# Shaping a nanobody against a TnsA endonuclease domain

The binder covers a helix and nearby loops on a TnsA endonuclease N-terminal domain-containing protein from Hyphomicrobiales. This surface mixes hydrophobic side chains with charged and polar ones.

Target sequence: MVTGHGEHVPDFWMRDTDGVSWLLDAPDRKLSCNPEVLLDAALAEGRRYRLVDSSEIYDGFRLRNAKDLLRYSGHNASLGDRVRLLSALEEHGSLPFADCLRAIHETQPVAALASLILHGFVEVELDDGLIGPETMVRRIRA

Starting nanobody: DVQLVESGGGLVQPGGSLRLSCAASESSFSLKHMAWYRQGPGEQRELVAVIFKSGSTEYADSVKGRFTISRDNAKNMVYLLMSNLRPEDTAVYYCNRVDGGPWGQGTQVTVSS

Structure prediction before any mutation:
């Protein structure tokens, strides 16, 4: 994007779930101008700008969620448990994590569901919050 | 009453192929998830392959890539195409609904050199 201080190339680009484009800089990026100038320049292009805080990078939900799931990487869900869960998801589209645990009868519920996420049978949102009882689970179509 | 008749089993050499058939008498067949199970000597019956009413499929890891489940809702038939058979696939094979029901007699598959 172009400002009154010259051209600025942001560190990242993303599009949020509402279709809004974001231009992002890392927290330790040395800026040649005030962040408010970059925000105004982004708005002039129909985009948003944000300087990412260092706590967001290190305290991000995705990393913690990934670490929590990876504790179960050696576990294998039974075919019976997998079929039961996928059948429930076919009926409902998506289900809360807690309800998915109730479909697991033959193995350890949390370990089995985590394994099914890691092996790509079902998915959860990793960025918007910590995985918990109300986290929605949906089937990944192969 | 649901009647399930399995057929197509036999004796085959390792690496060979067989196609199992399951004829169902139930007119609501298309509304059910169907499965093949097998029971080896001295073993419990285990789930092998599932076909959902939507047509999507799931397989036990031991048979994935070698077995293919399919269905013909117009004929009330479920099939199991077994390829690259191994001695450990030796079992009596049964079809049934995933939610359970009466078992048929099964069909014997024997893989031996």
């Amino acid at each position: 994007m172009v400002t009154g201080h010259g051209e600025h190339v942001p560190d990242f680009w993303m599009r949020d779930t509402d279709g809004v484009s974001w231009l992002l800089d890392a927290p330790d990026r040395k800026l040649s101008c005030n962040p408010e100038v970059l925000l105004d320049a982004a708005l002039a292009e129909g985009r948003r700008y944000r300087l990412v805080d260092s706590s967001e990078i290190y305290d991000g939900f995705r990393l913690r969620n990934a670490k929590d799931l990876l504790r179960y990487s050696g576990h294998n869900a039974s075919l019976g448990d997998r079929v039961r869960l996928l059948s429930a998801l076919e009926e409902h589209g998506s289900l809360p994590f807690a309800d998915c645990l109730r479909a697991i009868h033959e193995t350890q519920p949390v370990a089995a569901l985590a394994s099914l996420i890691l092996h790509g049978f079902v998915e959860v949102e990793l960025d918007d919050g910590l995985i918990g009882p109300e986290t929605m689970v949906r089937r990944i179509r192969a | 009453d649901v009647q399930l008749v399995e057929s197509g089993g036999g004796l085959v050499q390792p690496g060979g192929s067989l196609r199992l058939s399951c004829a169902a008498s139930e007119s609501s067949f298309s509304l059910k998830h169907m499965a093949w199970y097998r029971q080896g000597p001295g073993e419990q019956r285990e789930l092998v392959a599932v076909i959902f009413k939507s047509g999507s499929t799931e397989y036990a890891d031991s048979v994935k890539g070698r077995f293919t489940i399919s269905r013909d809702n117009a004929k009330n038939m479920v099939y199991l195409l077994m390829s690259n058979l191994r001695p450990e696939d030796t079992a009596v094979y049964y079809c049934n609904r995933v939610d359970g029901g009466p078992w048929g007699q099964g069909t014997q598959v024997t893989v031996s050199s």

All structures and outcomes here are computed, and none has been checked by experiment. Numbering runs sequentially along each chain, without an antibody scheme. Every swap is in the binder, and each design is compared with the parent, the best design so far.

## Design 1: F to L at position 52, D to E at position 99, G to E at position 101

What do these CDR2 and CDR3 swaps bring?

Prediction: A gain, making this the parent. E99 forms a salt bridge with target R84, where the shorter D had no steady contact. L52 keeps only E90 of the target residues F touched (V83, L86, S87, E90), binder H33 loses its hydrogen bond to target S87, and E101 makes no steady contact. The bridge may explain the gain, but it is not tested alone.

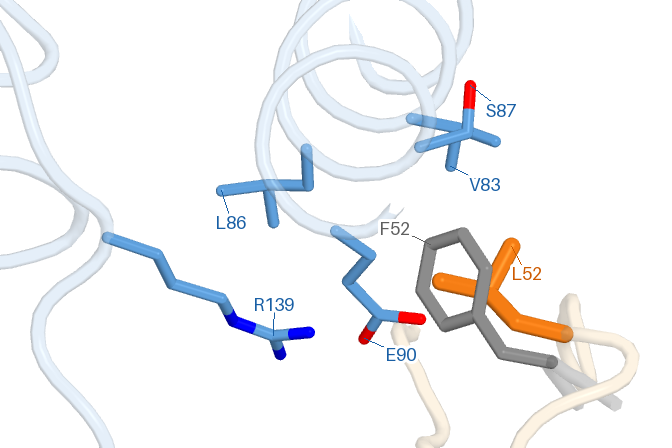
F to L at position 52 near target V83, L86, S87 and E90, with the old side chain gray, the new one orange and target residues blue. Only one of the repeated predictions is pictured each time, with dashes for its possible hydrogen bonds; the description keeps to bonds found in a majority of the models.

## Design 2: S to R at position 56, Y to G at position 59

How does CDR2 take these swaps?

Prediction: The design shows a loss. R56 trades serine's hydrogen bond to target R139 for packing on L86, while binder E58 loses target V83 and R139. G59 keeps the backbone hydrogen bond to target R82, though glycine may loosen the strand.

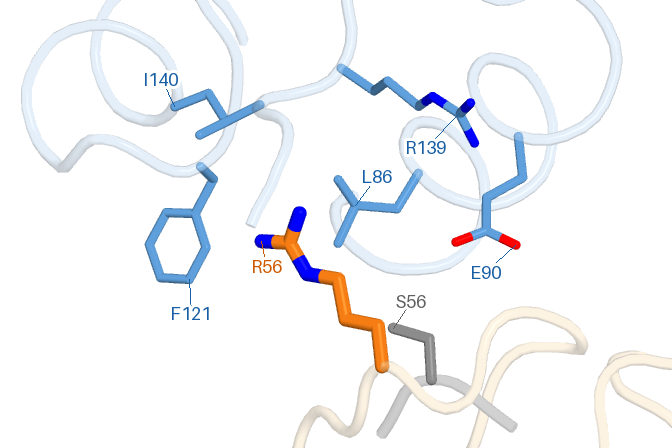
S to R at position 56 near target L86 and R139.

## Design 3: V to P at position 50, L to D at position 52, E to Q at position 99

What follows from changing CDR2 and CDR3 together?

Prediction: A large loss, with no reliable binding arrangement. In the parent, these positions touch target V83, E90 and R84, respectively. Proline may distort the strand, D52 may repel E90, and neutral Q99 cannot form a salt bridge.

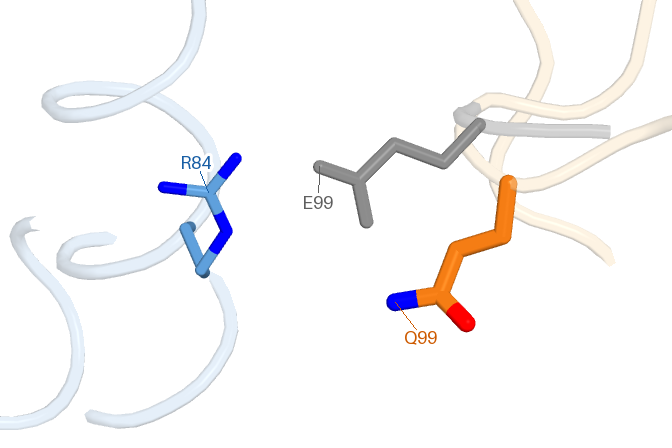
E to Q at position 99 near target R84, with the variant overlaid on the parent's pose.

## Design 4: L to F at position 52

Does restoring the ring matter?

Prediction: Essentially no change, so L stays. F52 again covers target V83, L86 and S87 as well as E90, while packing on V83 shifts from binder E58 to L47. Broader contact here brings no clear benefit.

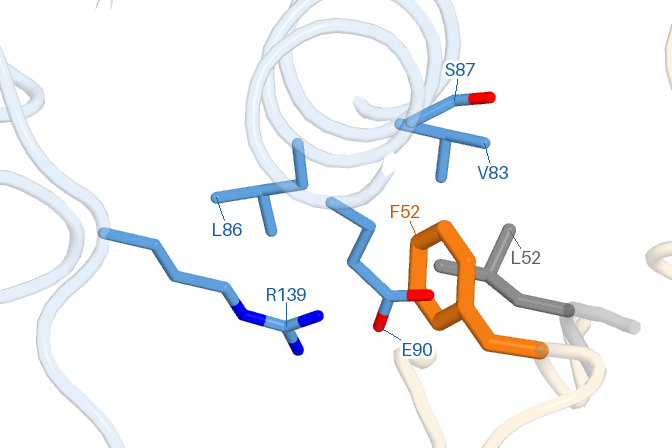
L to F at position 52 near target V83, L86, S87 and E90.

## Design 5: E to D at position 58

What does a shorter acid do in CDR2?

Prediction: This swap causes a large loss. E58 pairs with target R82 and R139 and lies against V83 and L86. D58 keeps the R82 bridge and touches L79, but gives up the other three. Reach appears to matter as well as charge.

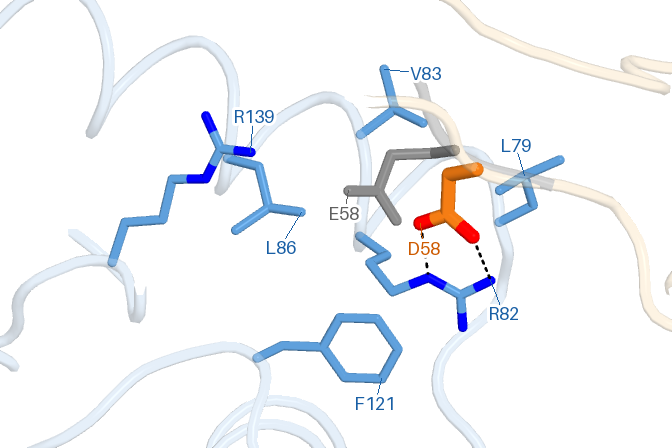
E to D at position 58 near target R82, V83, L86 and R139.

## Design 6: S to H at position 54, S to D at position 56

What happens when both CDR2 serines are replaced?

Prediction: A loss. H54 rests against target E90 without serine's hydrogen bond, and binder H33 leaves target S87. D56 turns a hydrogen bond with target R139 into a salt bridge but sits near E90, where repulsion may offset the benefit.

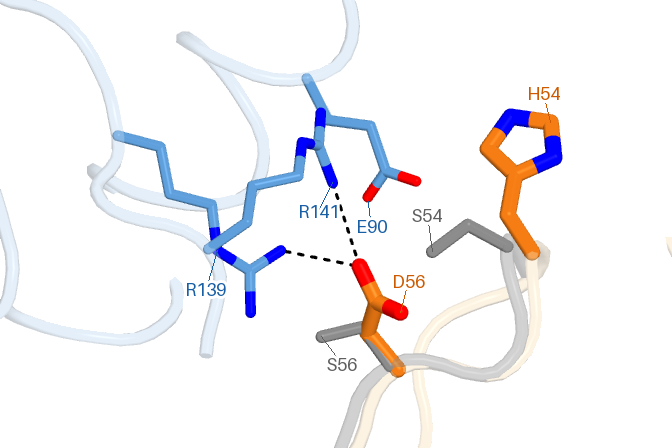
S to D at position 56 and S to H at position 54 near target E90 and R139.

## Design 7: S to T at position 54, S to Y at position 56, Y to G at position 59

How does CDR2 fare with its bulk redistributed?

Prediction: The loss is large, and the binder finds no dependable placement. Larger side chains may crowd target E90 and R139, the serines' hydrogen-bond partners, while G59 may loosen the backbone that meets R82. The cause remains uncertain.

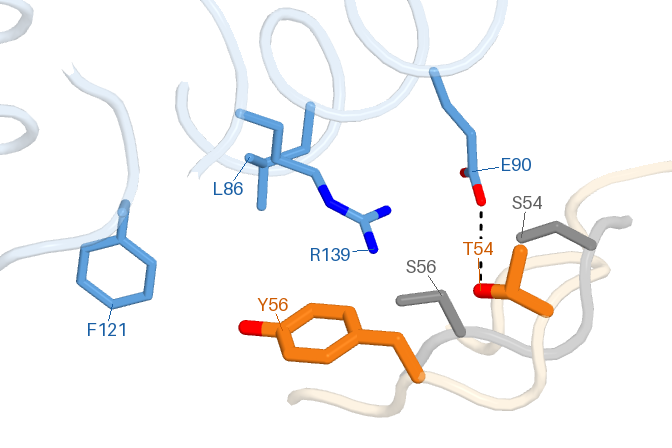
S to Y at position 56 and S to T at position 54 near target E90 and R139.

## Design 8: V to F at position 98

What does a ring do at this CDR3 site?

Prediction: It yields a gain and becomes the parent. V98 has no steady contact in the previous parent, whereas F98 lies against target G80, V83 and R84. Glycine's lack of a side chain probably leaves room for the flat ring. The gain comes despite binder E99 now approaching the similarly charged target E106.

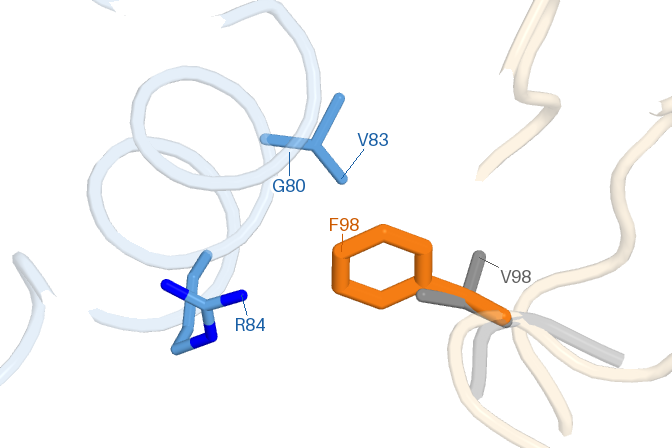
V to F at position 98 near target G80, V83 and R84.

## Design 9: L to Y at position 52, F to L at position 98

Can a ring in CDR2 replace one in CDR3?

Prediction: A large loss results. Y52 keeps target S87 and adds L86 packing and a hydrogen bond to V83's backbone, and binder H33 and L47 also gain contacts. L98, however, retains only target V83. Losing G80 and R84 plausibly outweighs the additions, though Y52 may share responsibility.

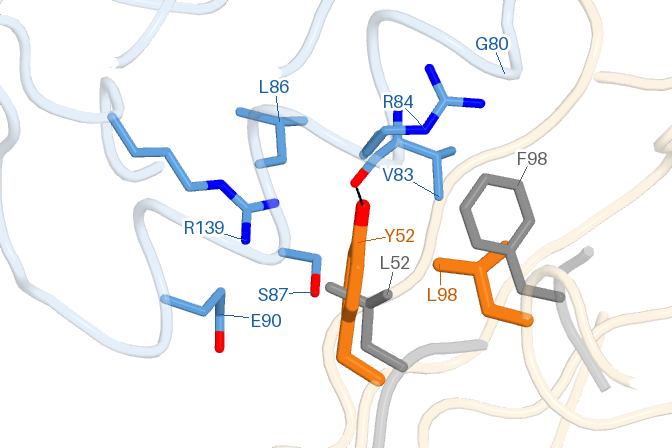
L to Y at position 52 and F to L at position 98 near target G80, V83, R84 and L86.

## Design 10: H to T at position 33, V to S at position 50, S to A at position 54

What do smaller side chains in CDR1 and CDR2 change?

Prediction: The design is about level, and the parent stays. T33 hydrogen-bonds to target S87 where H packed, S50 still touches V83, and A54 bonds to E90 through its backbone. Binder L52 adds packing on target L86 and E90. Keeping the same partners may explain the tolerance.

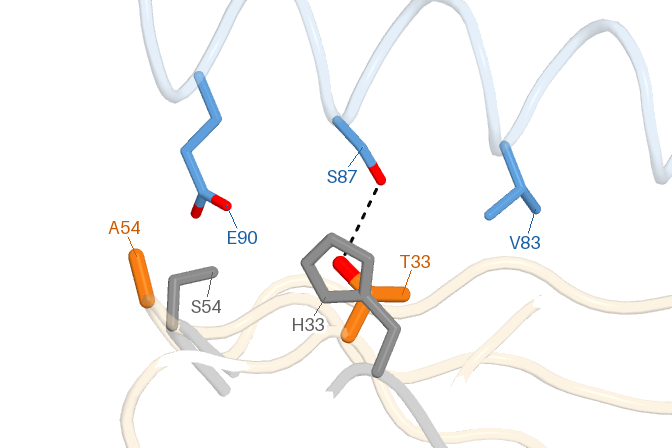
H to T at position 33 and S to A at position 54 near target S87 and E90.

## Design 11: F to Y at position 98

How much does one hydroxyl matter?

Prediction: It brings a large loss. Y98 hydrogen-bonds to the backbone of target G80 and still touches V83, but no longer packs on G80 or R84. Accommodating the hydroxyl probably displaces the ring.

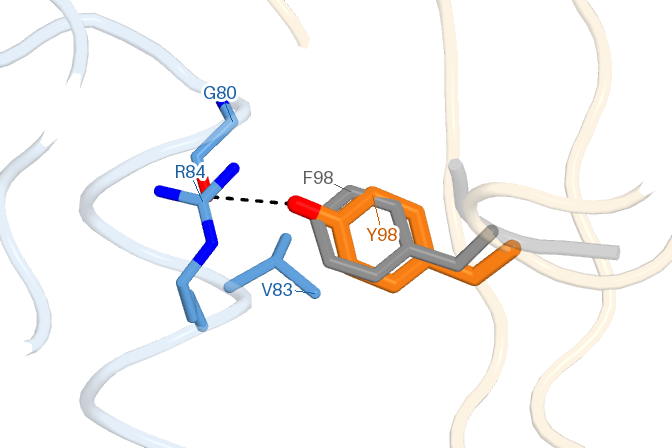
F to Y at position 98 near target G80, V83 and R84.

## Design 12: H to N at position 33, S to R at position 56

What comes of pairing these CDR1 and CDR2 swaps?

Prediction: A gain, and both carry forward. N33 replaces packing on target S87 with a hydrogen bond. R56 gives up serine's bonds to target E90 and R139 but lies along L86 and bonds to I140's backbone. These contacts seem to outweigh its proximity to positive R139 and the loss of binder E58's bridge to that residue. R56 also appears in design 2's loss, so its value may depend on the accompanying residues.

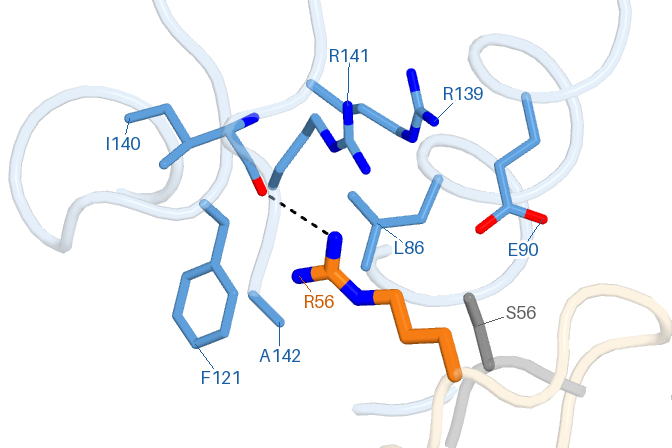
S to R at position 56 near target L86, R139 and I140.

## Design 13: N to G at position 33, Y to D at position 59, E to P at position 99

What is the effect of one swap in each CDR?

Prediction: Together they produce a large loss. G33 drops the hydrogen bond to target S87 and P99 the salt bridge to R84, while D59 keeps its backbone bond to R82. The two missing polar links are likely contributors.

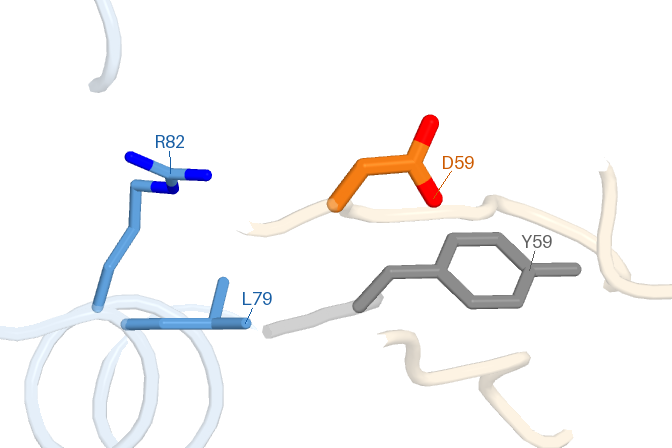
Y to D at position 59 near target L79 and R82.

## Design 14: Y to Q at position 59

Does this CDR2 position need its ring?

Prediction: No appreciable change, so Y stays. Both residues bond to target R82 through their backbone, which probably explains the tolerance.

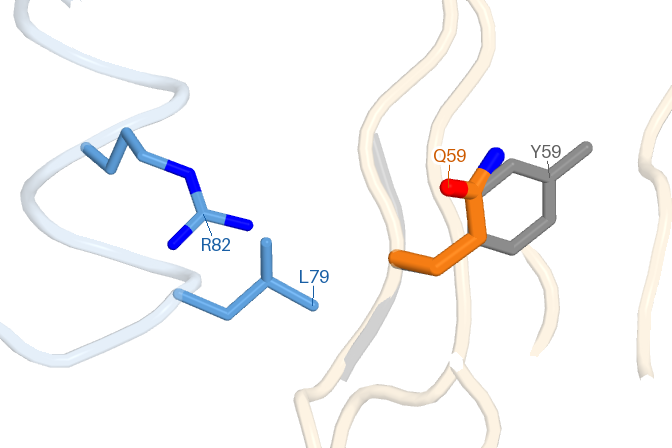
Y to Q at position 59 near target L79 and R82.

## Design 15: L to D at position 52, Y to M at position 59, F to E at position 98

How do two acids and a methionine fare?

Prediction: A large loss, without a trustworthy model of the complex. L52 only grazes the target helix, but an acid there may repel E90. E98 puts charge where the ring covered target G80, V83 and R84. M59 could in principle keep the backbone bond to R82.

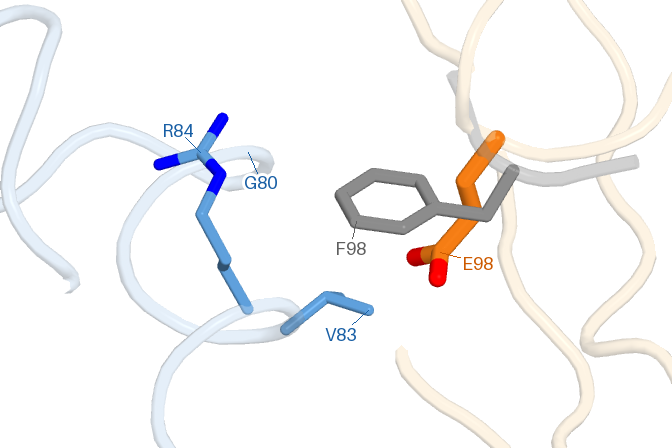
F to E at position 98 near target G80, V83 and R84, with the variant overlaid on the parent's pose.

## What this target wants

Design 12 is the best overall, with a confidently modelled interface and a large predicted gain over the start. It carries N33, L52, R56, F98, E99 and E101.

Final nanobody: DVQLVESGGGLVQPGGSLRLSCAASESSFSLKNMAWYRQGPGEQRELVAVILKSGRTEYADSVKGRFTISRDNAKNMVYLLMSNLRPEDTAVYYCNRFEGEPWGQGTQVTVSS

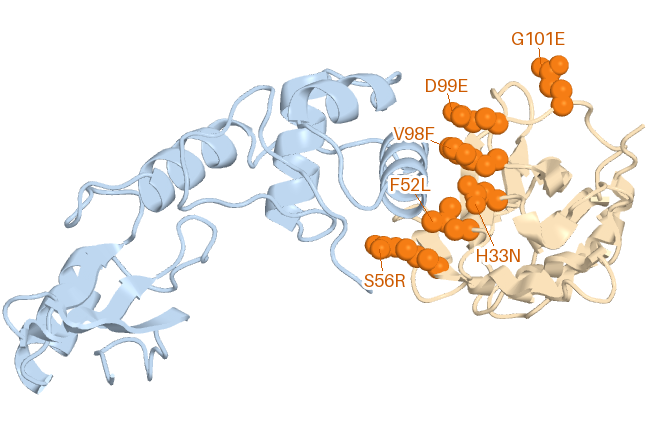
The final complex, with the target pale blue, the binder pale orange and side chains that differ from the start as orange spheres.

The predictions most clearly favor two binder residues: F98, a nonpolar ring over target G80, V83 and R84, and E58, an acid long enough to pair with R82 while lying across V83 and L86. Framework L47 and CDR2 V50 add packing on target L79 and V83.

With less certainty, since they arrive alongside other swaps, the predictions favor E99 facing target R84, a hydrogen-bonding side chain at 33 facing S87, and R56 reaching L86 and I140's backbone. They accept a small residue at 54 beside target E90, L or F at 52, and Y or Q at 59.

They argue against D58 and Y98, even though one preserves charge and the other adds a hydrogen bond. Acids near target E90, G59, and proline at 50 or 99 also warrant caution, although each appears only in combined losses.